# Designing a minibinder against lysozyme

The target is a lysozyme, an enzyme that cleaves bacterial cell walls. The site is a largely helical surface with neighbouring loops.

Target sequence, possibly a single domain: MFRASLPGVKLTQGEYDLYMDFTYQFGITNWRSSSMRRNLLNGEYLQACNALPAWRKQAGRDCSLPQNWGPKGCKGVWTRQLERQAKCLAEQG

Starting binder, 74 residues: NLEEEFERLKREMAEAAKRLGLKVLGAVWPTEEQYIIVKYQAPDGKIIAKAFPDIEEAIKFAKEQIEELRRYLQ

Structure prediction before any mutation:
């Protein structure tokens, strides 16, 4: 469960929303093993934001590469991760 | 080149924002990945961050923001 994975960690509503959104897309197992979660548990909120772009693969392909952006491509996976990172960085003030 | 143009535009954004008493926050740029995040303070004080998958879109946005900030200075 997402909330139980962050004991003692305080998040703004925006931070909670973006990490929940990540978890819906990538799954709770990936969330629990993520650098984002580890950094939050260590109080490293900025480093957690910057860990988000590493999660950019779909079905084994790297969605950050333009060759994977065609009509059946996965550009959206990449741009959504960048949007999550941007939202995260804005929450840090 | 586009990287030099974007660095110039960031400096122009910083100058205009400083004259308005706003914080100007930088972009995050891995050199090999070509994605861009622009974090800035809007004239109303709100902190905004936007993500661009390439530098050309970031440049277009930066130009628009410079124009917006300069309108507040007039």
């Amino acid at each position: 469960m997402f909330r139980a994975s962050l004991p003692g960690v305080k998040l703004t509503q925006g931070e909670y929303d973006l990490y929940m959104d990540f978890t819906y897309q990538f799954g709770i197992t990936n969330w629990r093993s993520s650098s984002m979660r580890r950094n939050l548990l260590n109080g490293e909120y900025l480093q957690a934001c910057n860990a988000l772009p590493a999660w950019r693969k779909q079905a084994g392909r790297d969605c950050s590469l333009p060759q994977n952006w065609g009509p059946k491509g996965c550009k959206g996976v990449w741009t959504r991760q960048l949007e999550r990172q941007a939202k995260c960085l804005a929450e840090q003030g | 080149n586009l990287e030099e143009e974007f660095e110039r535009l960031k400096r122009e954004m910083a100058e205009a924002a400083k004259r308005l008493g706003l914080k100007v926050l930088g972009a995050v740029w891995p050199t090999e990945e070509q994605y861009i995040i622009v974090k800035y303070q809007a004239p109303d004080g709100k902190i905004i961050a936007k993500a661009f998958p390439d530098i050309e879109e970031a440049i277009k946005f930066a130009k628009e923001q410079i124009e917006e900030l300069r309108r507040y200075l007039q």

The binder initially lays a beta sheet across the target's helical stretch from Trp78 to Ala90, with further contacts to target Pro53, Arg56 and Gly93. Each round mutates the baseline, the best design so far. All structures and outcomes here are predictions, with no experimental measurements behind them.

## The sheet and its flanking loops

Round 1 mutates binder Pro53 to Leu. The predicted consequence is greatly strengthened binding. This loop proline only grazes target Trp69, Lys75, Thr79 and Leu82, whereas leucine settles against Trp69 and Trp78. A longer hydrophobic side chain probably covers those aromatic rings better, outweighing the contact lost between binder Tyr35 and the target's own Pro53. Leu53 joins the baseline.

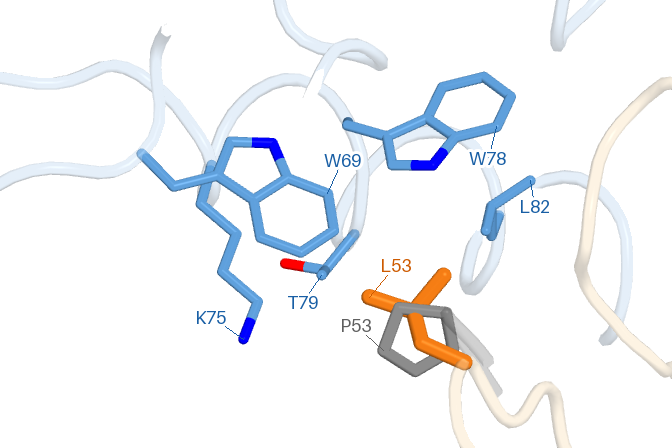
Binder Pro53 to Leu, with the old side chain gray, the new one orange, and target Trp69, Lys75, Trp78, Thr79 and Leu82 blue. Here and below, any dashes link polar atoms that lie close in one sampled model; only those that persist from model to model count as bonds in the text.

Round 2 changes binder Glu33 to Trp, Lys39 to Ile, Ile48 to Tyr and Ala51 to Ser. There is reason to expect much weaker binding. The variant cannot be placed reliably, so its contacts are unknown. Tryptophan cannot reproduce Glu33's salt bridge to target Arg56, nor isoleucine Lys39's hydrogen bonds to the backbone of target Leu89 and Gly93, but no single mutation can be blamed.

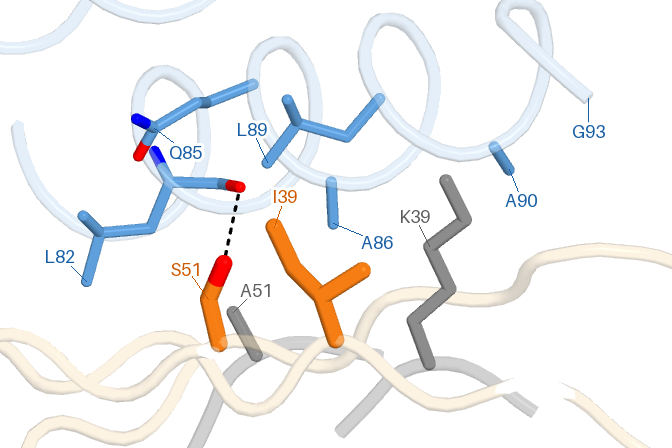
Binder Ala51 to Ser and Lys39 to Ile, near target Leu82, Ala86, Leu89 and Gly93.

Round 3 takes binder Tyr35 to Pro, Ile37 to Val, Ala51 to Met and Leu53 to Gln. With these, modelled binding comes out far weaker than the baseline's. No dependable complex emerges. In the baseline, Tyr35 lies against target Trp78 and Leu82 and hydrogen bonds to Gln85. Proline lacks that aromatic ring and may distort the strand, while glutamine makes a hydrophobic contact point polar. Either could contribute.

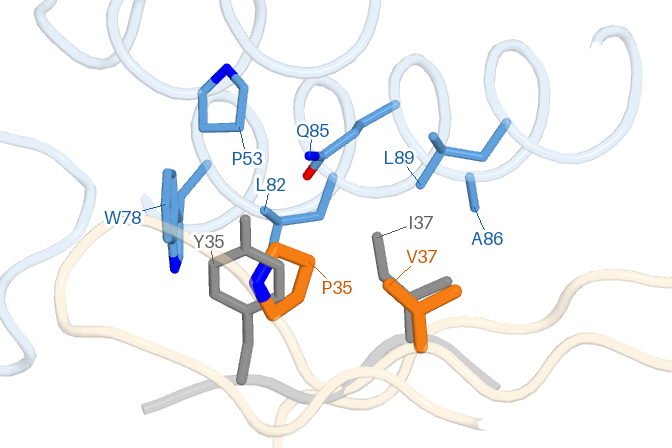
Binder Tyr35 to Pro and Ile37 to Val, overlaid on the earlier pose, with target Trp78, Leu82, Gln85 and Leu89.

Round 4 mutates binder Leu25 to Met. Seemingly, the predicted affinity is about the same. Both loop residues merely brush target Gly93, so the swap probably matters little, although binder Glu33 picks up contact with target Trp78. The baseline keeps Leu25.

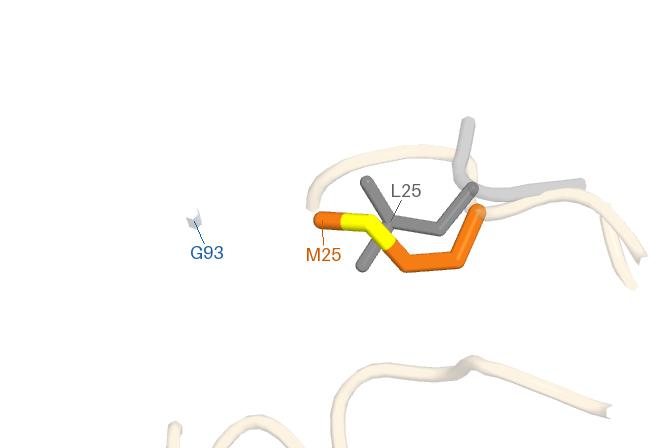
Binder Leu25 to Met, beside target Gly93.

Round 5 changes binder Glu33 to Asp, Lys39 to Val, Lys50 to Val and Leu53 to Arg. The computed consequence is greatly weakened binding. Without a trustworthy bound structure, we can only reason from the old contacts: valine cannot supply Lys39's side-chain hydrogen bonds, and arginine brings a charge where leucine meets the target's tryptophans. The set is discarded.

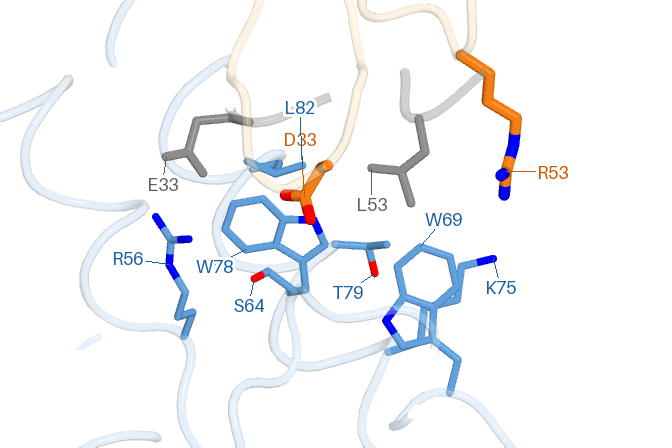
Binder Leu53 to Arg and Glu33 to Asp, overlaid on the earlier pose, with target Arg56, Trp69 and Trp78.

## Around target Arg56 and Leu82

Round 6 takes binder Glu33 to Leu, Gln34 to Gly, Ala51 to Pro and Lys60 to Glu. There is reason to expect stronger binding. Leu33 exchanges the salt bridge for glancing contact with target Arg56 and Trp78. Pro51 keeps alanine's contact with target Leu82 and also reaches Glu83 and Ala86, while binder Leu53 leaves Trp78. Positions 34 and 60 make no lasting target contact before or after. Broader nonpolar packing may help, but the credit cannot be divided. All four mutations enter the baseline.

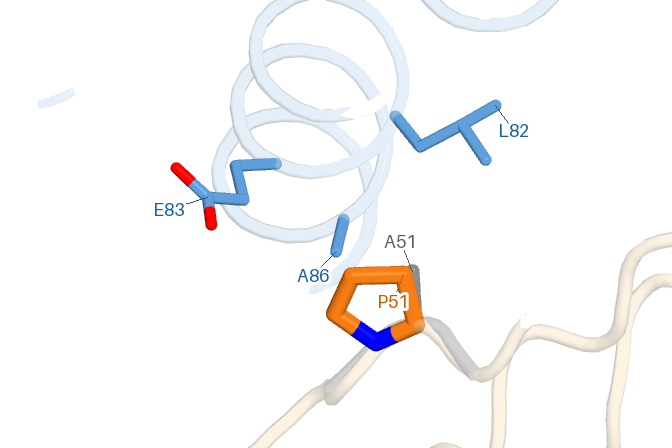
Binder Ala51 to Pro, with target Leu82, Glu83 and Ala86.

Round 7 changes binder Leu33 to Glu, Lys39 to Arg, Lys50 to Arg and Pro51 to Val. With these, predicted binding comes out much weaker. The salt bridge to target Arg56 returns but does not rescue the variant. Arg39 bonds to the backbone of target Leu89 and Gln92, letting go of Gly93; Val51 loses target Glu83; and binder residues 37 and 50 lose target Ala86. Together these shifts suggest a poorer fit along the helix.

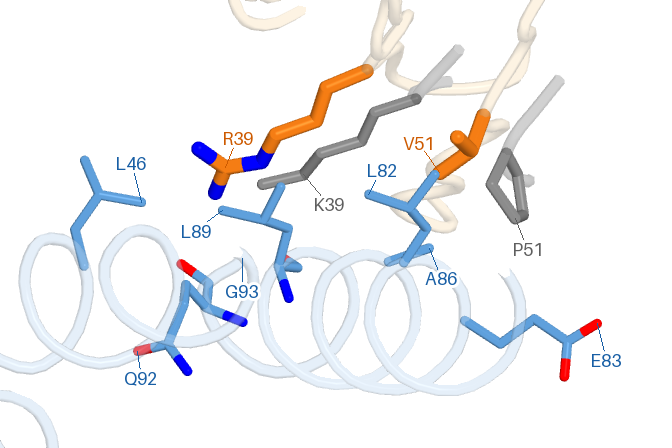
Binder Lys39 to Arg and Pro51 to Val, with target Leu82, Glu83, Ala86, Leu89, Gln92 and Gly93.

## The supporting helix and the sheet's centre

Round 8 mutates binder Lys10 to Gly. The computed affinity appears higher than the baseline's. Neither residue makes sustained target contact from this position in the first helix. Meanwhile binder Ile37 loses its packing against target Gln85 and Ala86, and binder Lys39 its packing against Leu89, though its hydrogen bonds remain. The contacts do not explain the gain, and glycine usually destabilizes helices. Gly10 is carried forward.

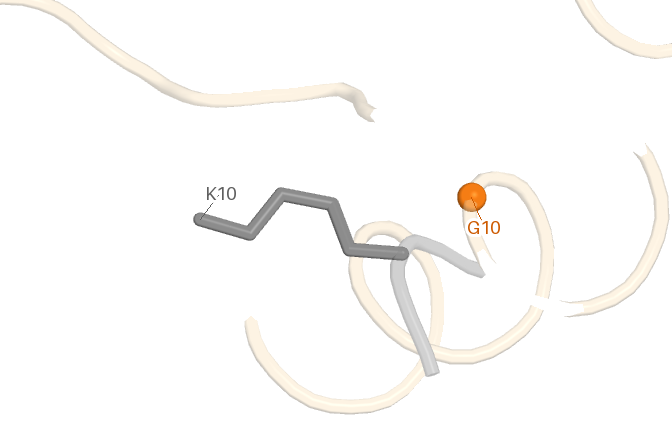
Binder Lys10 to Gly, with no target residue close enough to draw.

Round 9 changes binder Tyr35 to Phe. The predicted consequence is greatly weakened binding, and no reliable bound arrangement is found. Phenylalanine keeps the ring that meets target Trp78 and Leu82 and lacks only the hydroxyl. This isolated change therefore suggests that the hydrogen bond to target Gln85 helps hold the sheet in position. Tyr35 stays.

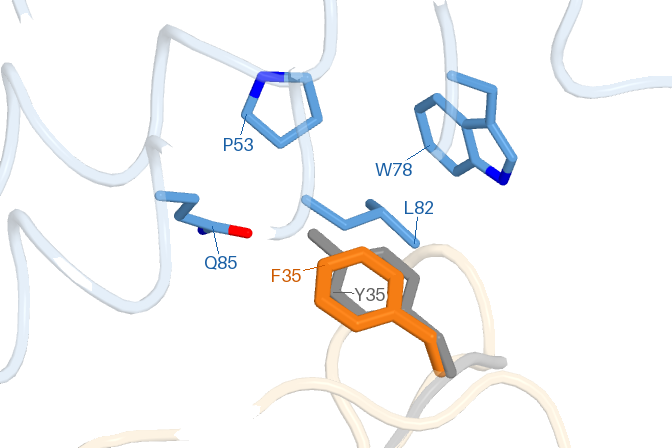
Binder Tyr35 to Phe, among target Pro53, Trp78, Leu82 and Gln85.

## Along the target helix to Gly93

Round 10 takes binder Leu25 to Phe. Binding is expected to be neither appreciably stronger nor weaker. The ring rests on target Gly93, which leucine only skims; binder Tyr35 gains packing with target Gln85, and binder Ile37 with Gln85 and Ala86. Extra contact need not make a better design, and Leu25 stays.

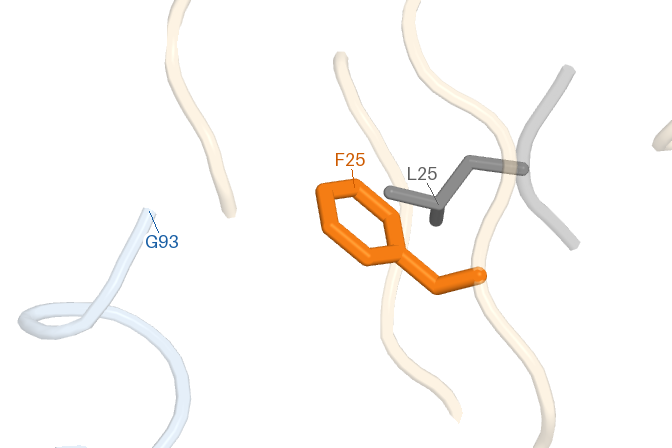
Binder Leu25 to Phe beside target Gly93, with the old binder overlaid on the new pose.

Round 11 mutates binder Ile48 to Arg. With it, modelled binding comes out weaker. Both residues lightly touch target Ala90, but neighbouring binder Ala49 now loses its packing there. New contacts from binder Val28 to target Leu89, and from Tyr35 and Ile37 to target Gln85, do not compensate. Replacing a strand-favouring hydrophobic residue with a charged one may unsettle the sheet.

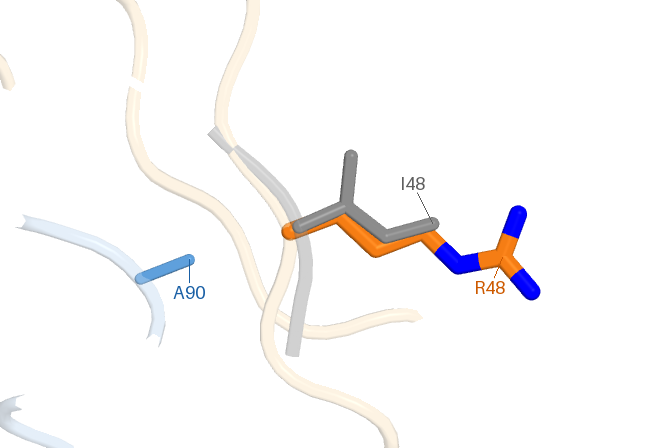
Binder Ile48 to Arg, near target Ala90.

Round 12 changes binder Lys39 to Ile, Ala49 to Val, Pro51 to Ala and Leu53 to Met. Seemingly, the predicted affinity is far lower, and the binder's placement is uncertain. Isoleucine cannot make Lys39's hydrogen bonds, and valine might crowd target Ala86 and Ala90, where alanine fits. Neither explanation is tested alone.

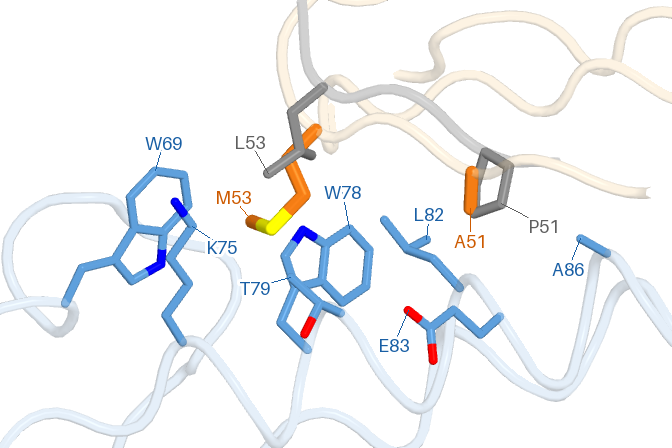
Binder Leu53 to Met and Pro51 to Ala, with target Trp69, Trp78, Leu82, Glu83 and Ala86.

## Behind and across the binding face

Round 13 takes binder Ile36 to Ala. The computed consequence is weakened binding. Neither residue engages the target steadily, and its neighbours actually gain packing: Tyr35 with target Gln85, and Ile37 with Gln85 and Ala86. Since side chains alternate faces along a strand, Ile36 probably points into the binder's core, where alanine could leave a cavity.

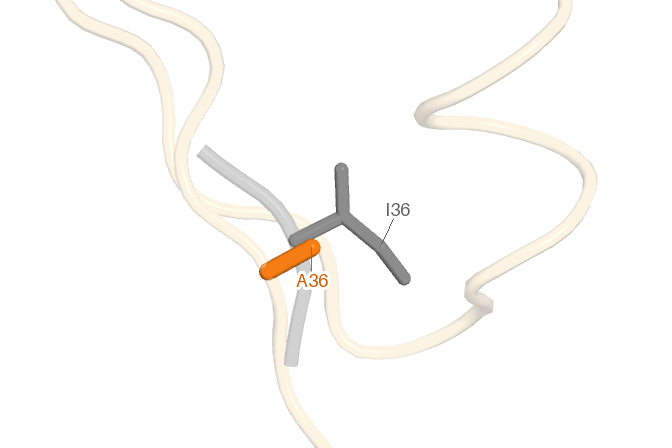
Binder Ile36 to Ala, with no target residue near enough to show.

Round 14 changes binder Phe6 to Leu, Val24 to Pro, Leu25 to Glu and Val28 to Ile. There is reason to expect weaker binding. Positions 6 and 24 remain without steady contact, Glu25 grazes target Gly93 as leucine does, and Ile28 just reaches target Leu89. Binder Lys23 and Ile37 gain contact with target Gly93 and Gln85, respectively. These contacts do not account for the decline, which may arise within the binder's fold.

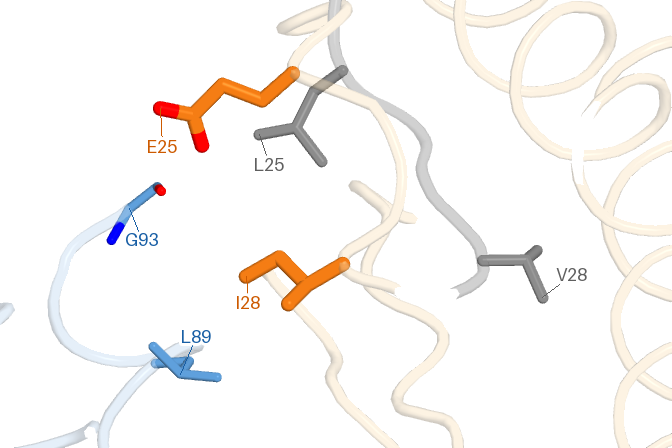
Binder Leu25 to Glu and Val28 to Ile near target Leu89 and Gly93, with the old binder overlaid on the new pose.

Round 15 mutates binder Ala16 to Val, Val24 to Pro, Trp29 to Ile and Lys39 to Ala. With these, predicted binding comes out far weaker. Positions 16 and 24 stay off the interface, but Trp29's packing against target Leu89 and Lys39's hydrogen bonds disappear, as does binder Ala49's contact with target Ala90. This end of the interface probably loosens, despite added packing by binder Tyr35 and Ile37.

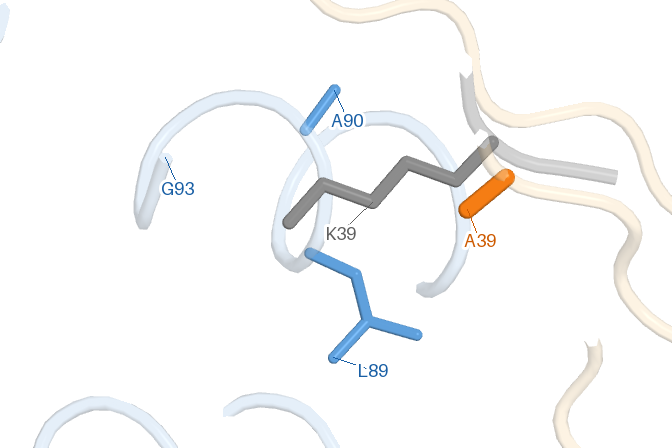
Binder Lys39 to Ala, with target Leu89, Ala90 and Gly93.

Round 16 returns binder Pro51 to Ala. The modelled affinity seems about the same. Alanine keeps target Leu82 but gives up Glu83 and Ala86. Binder Leu53 gains target Trp78 and Leu82, and binder Val24 gains target Gly93, perhaps compensating. Proline thus looks dispensable here, a caution against crediting it for round 6. The baseline keeps Pro51.

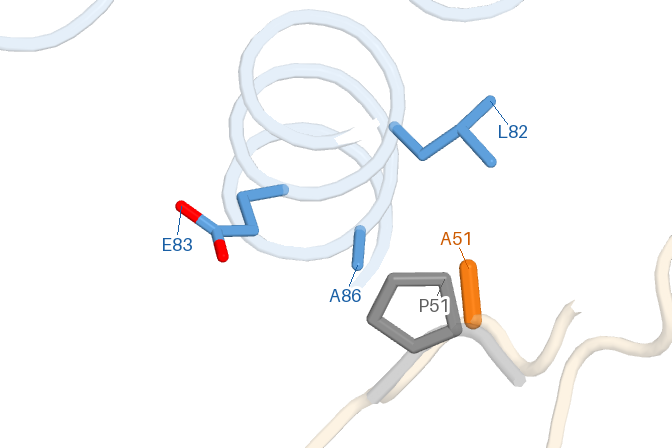
Binder Pro51 to Ala, with target Leu82, Glu83 and Ala86.

## The interface as a whole

The best design is the baseline from round 8: NLEEEFERLGREMAEAAKRLGLKVLGAVWPTELGYIIVKYQAPDGKIIAKPFLDIEEAIEFAKEQIEELRRYLQ

It carries Lys10 to Gly, Glu33 to Leu, Gln34 to Gly, Ala51 to Pro, Pro53 to Leu and Lys60 to Glu. Its interface is confidently modelled, and its predicted binding is far stronger than the starting design's.

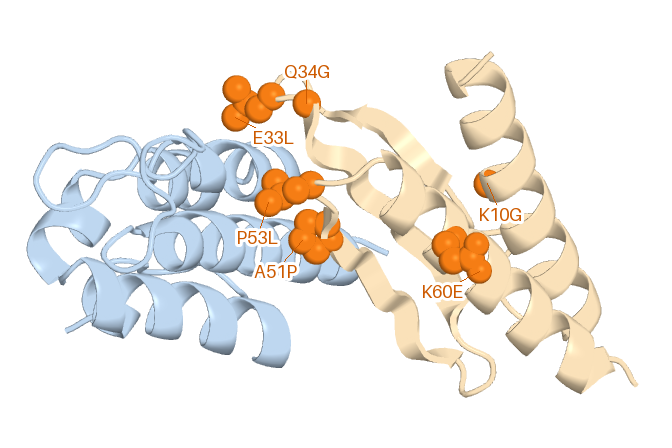
The final complex, with the target pale blue, the binder pale orange and side chains that differ from the start as orange spheres.

The predictions favour a hydrophobic sheet face held along the target helix by well-placed hydrogen bonds. Single mutations give the clearest support to binder Tyr35, with its ring on target Trp78 and Leu82 and its hydroxyl at Gln85, and to binder Leu53 beside target Trp69. Binder Lys39, bonding to the backbone of target Leu89 and Gly93, also looks important: every variant replacing it fares much worse, though each carries other mutations too.

Around these, the favoured binder sets Trp29 on target Leu89, Leu33 on Trp78, and Ile47 on Ala90 and Gly93. Compact side chains, alanine at 49 and proline or alanine at 51, lie close against the helix. The salt bridge to target Arg56 appears optional, and a larger hydrophobic residue at binder position 25 adds little. The predictions argue against removing Tyr35's hydroxyl, putting arginine at 48 or trimming Ile36 to alanine and, less certainly, against replacing Lys39 or making position 53 polar.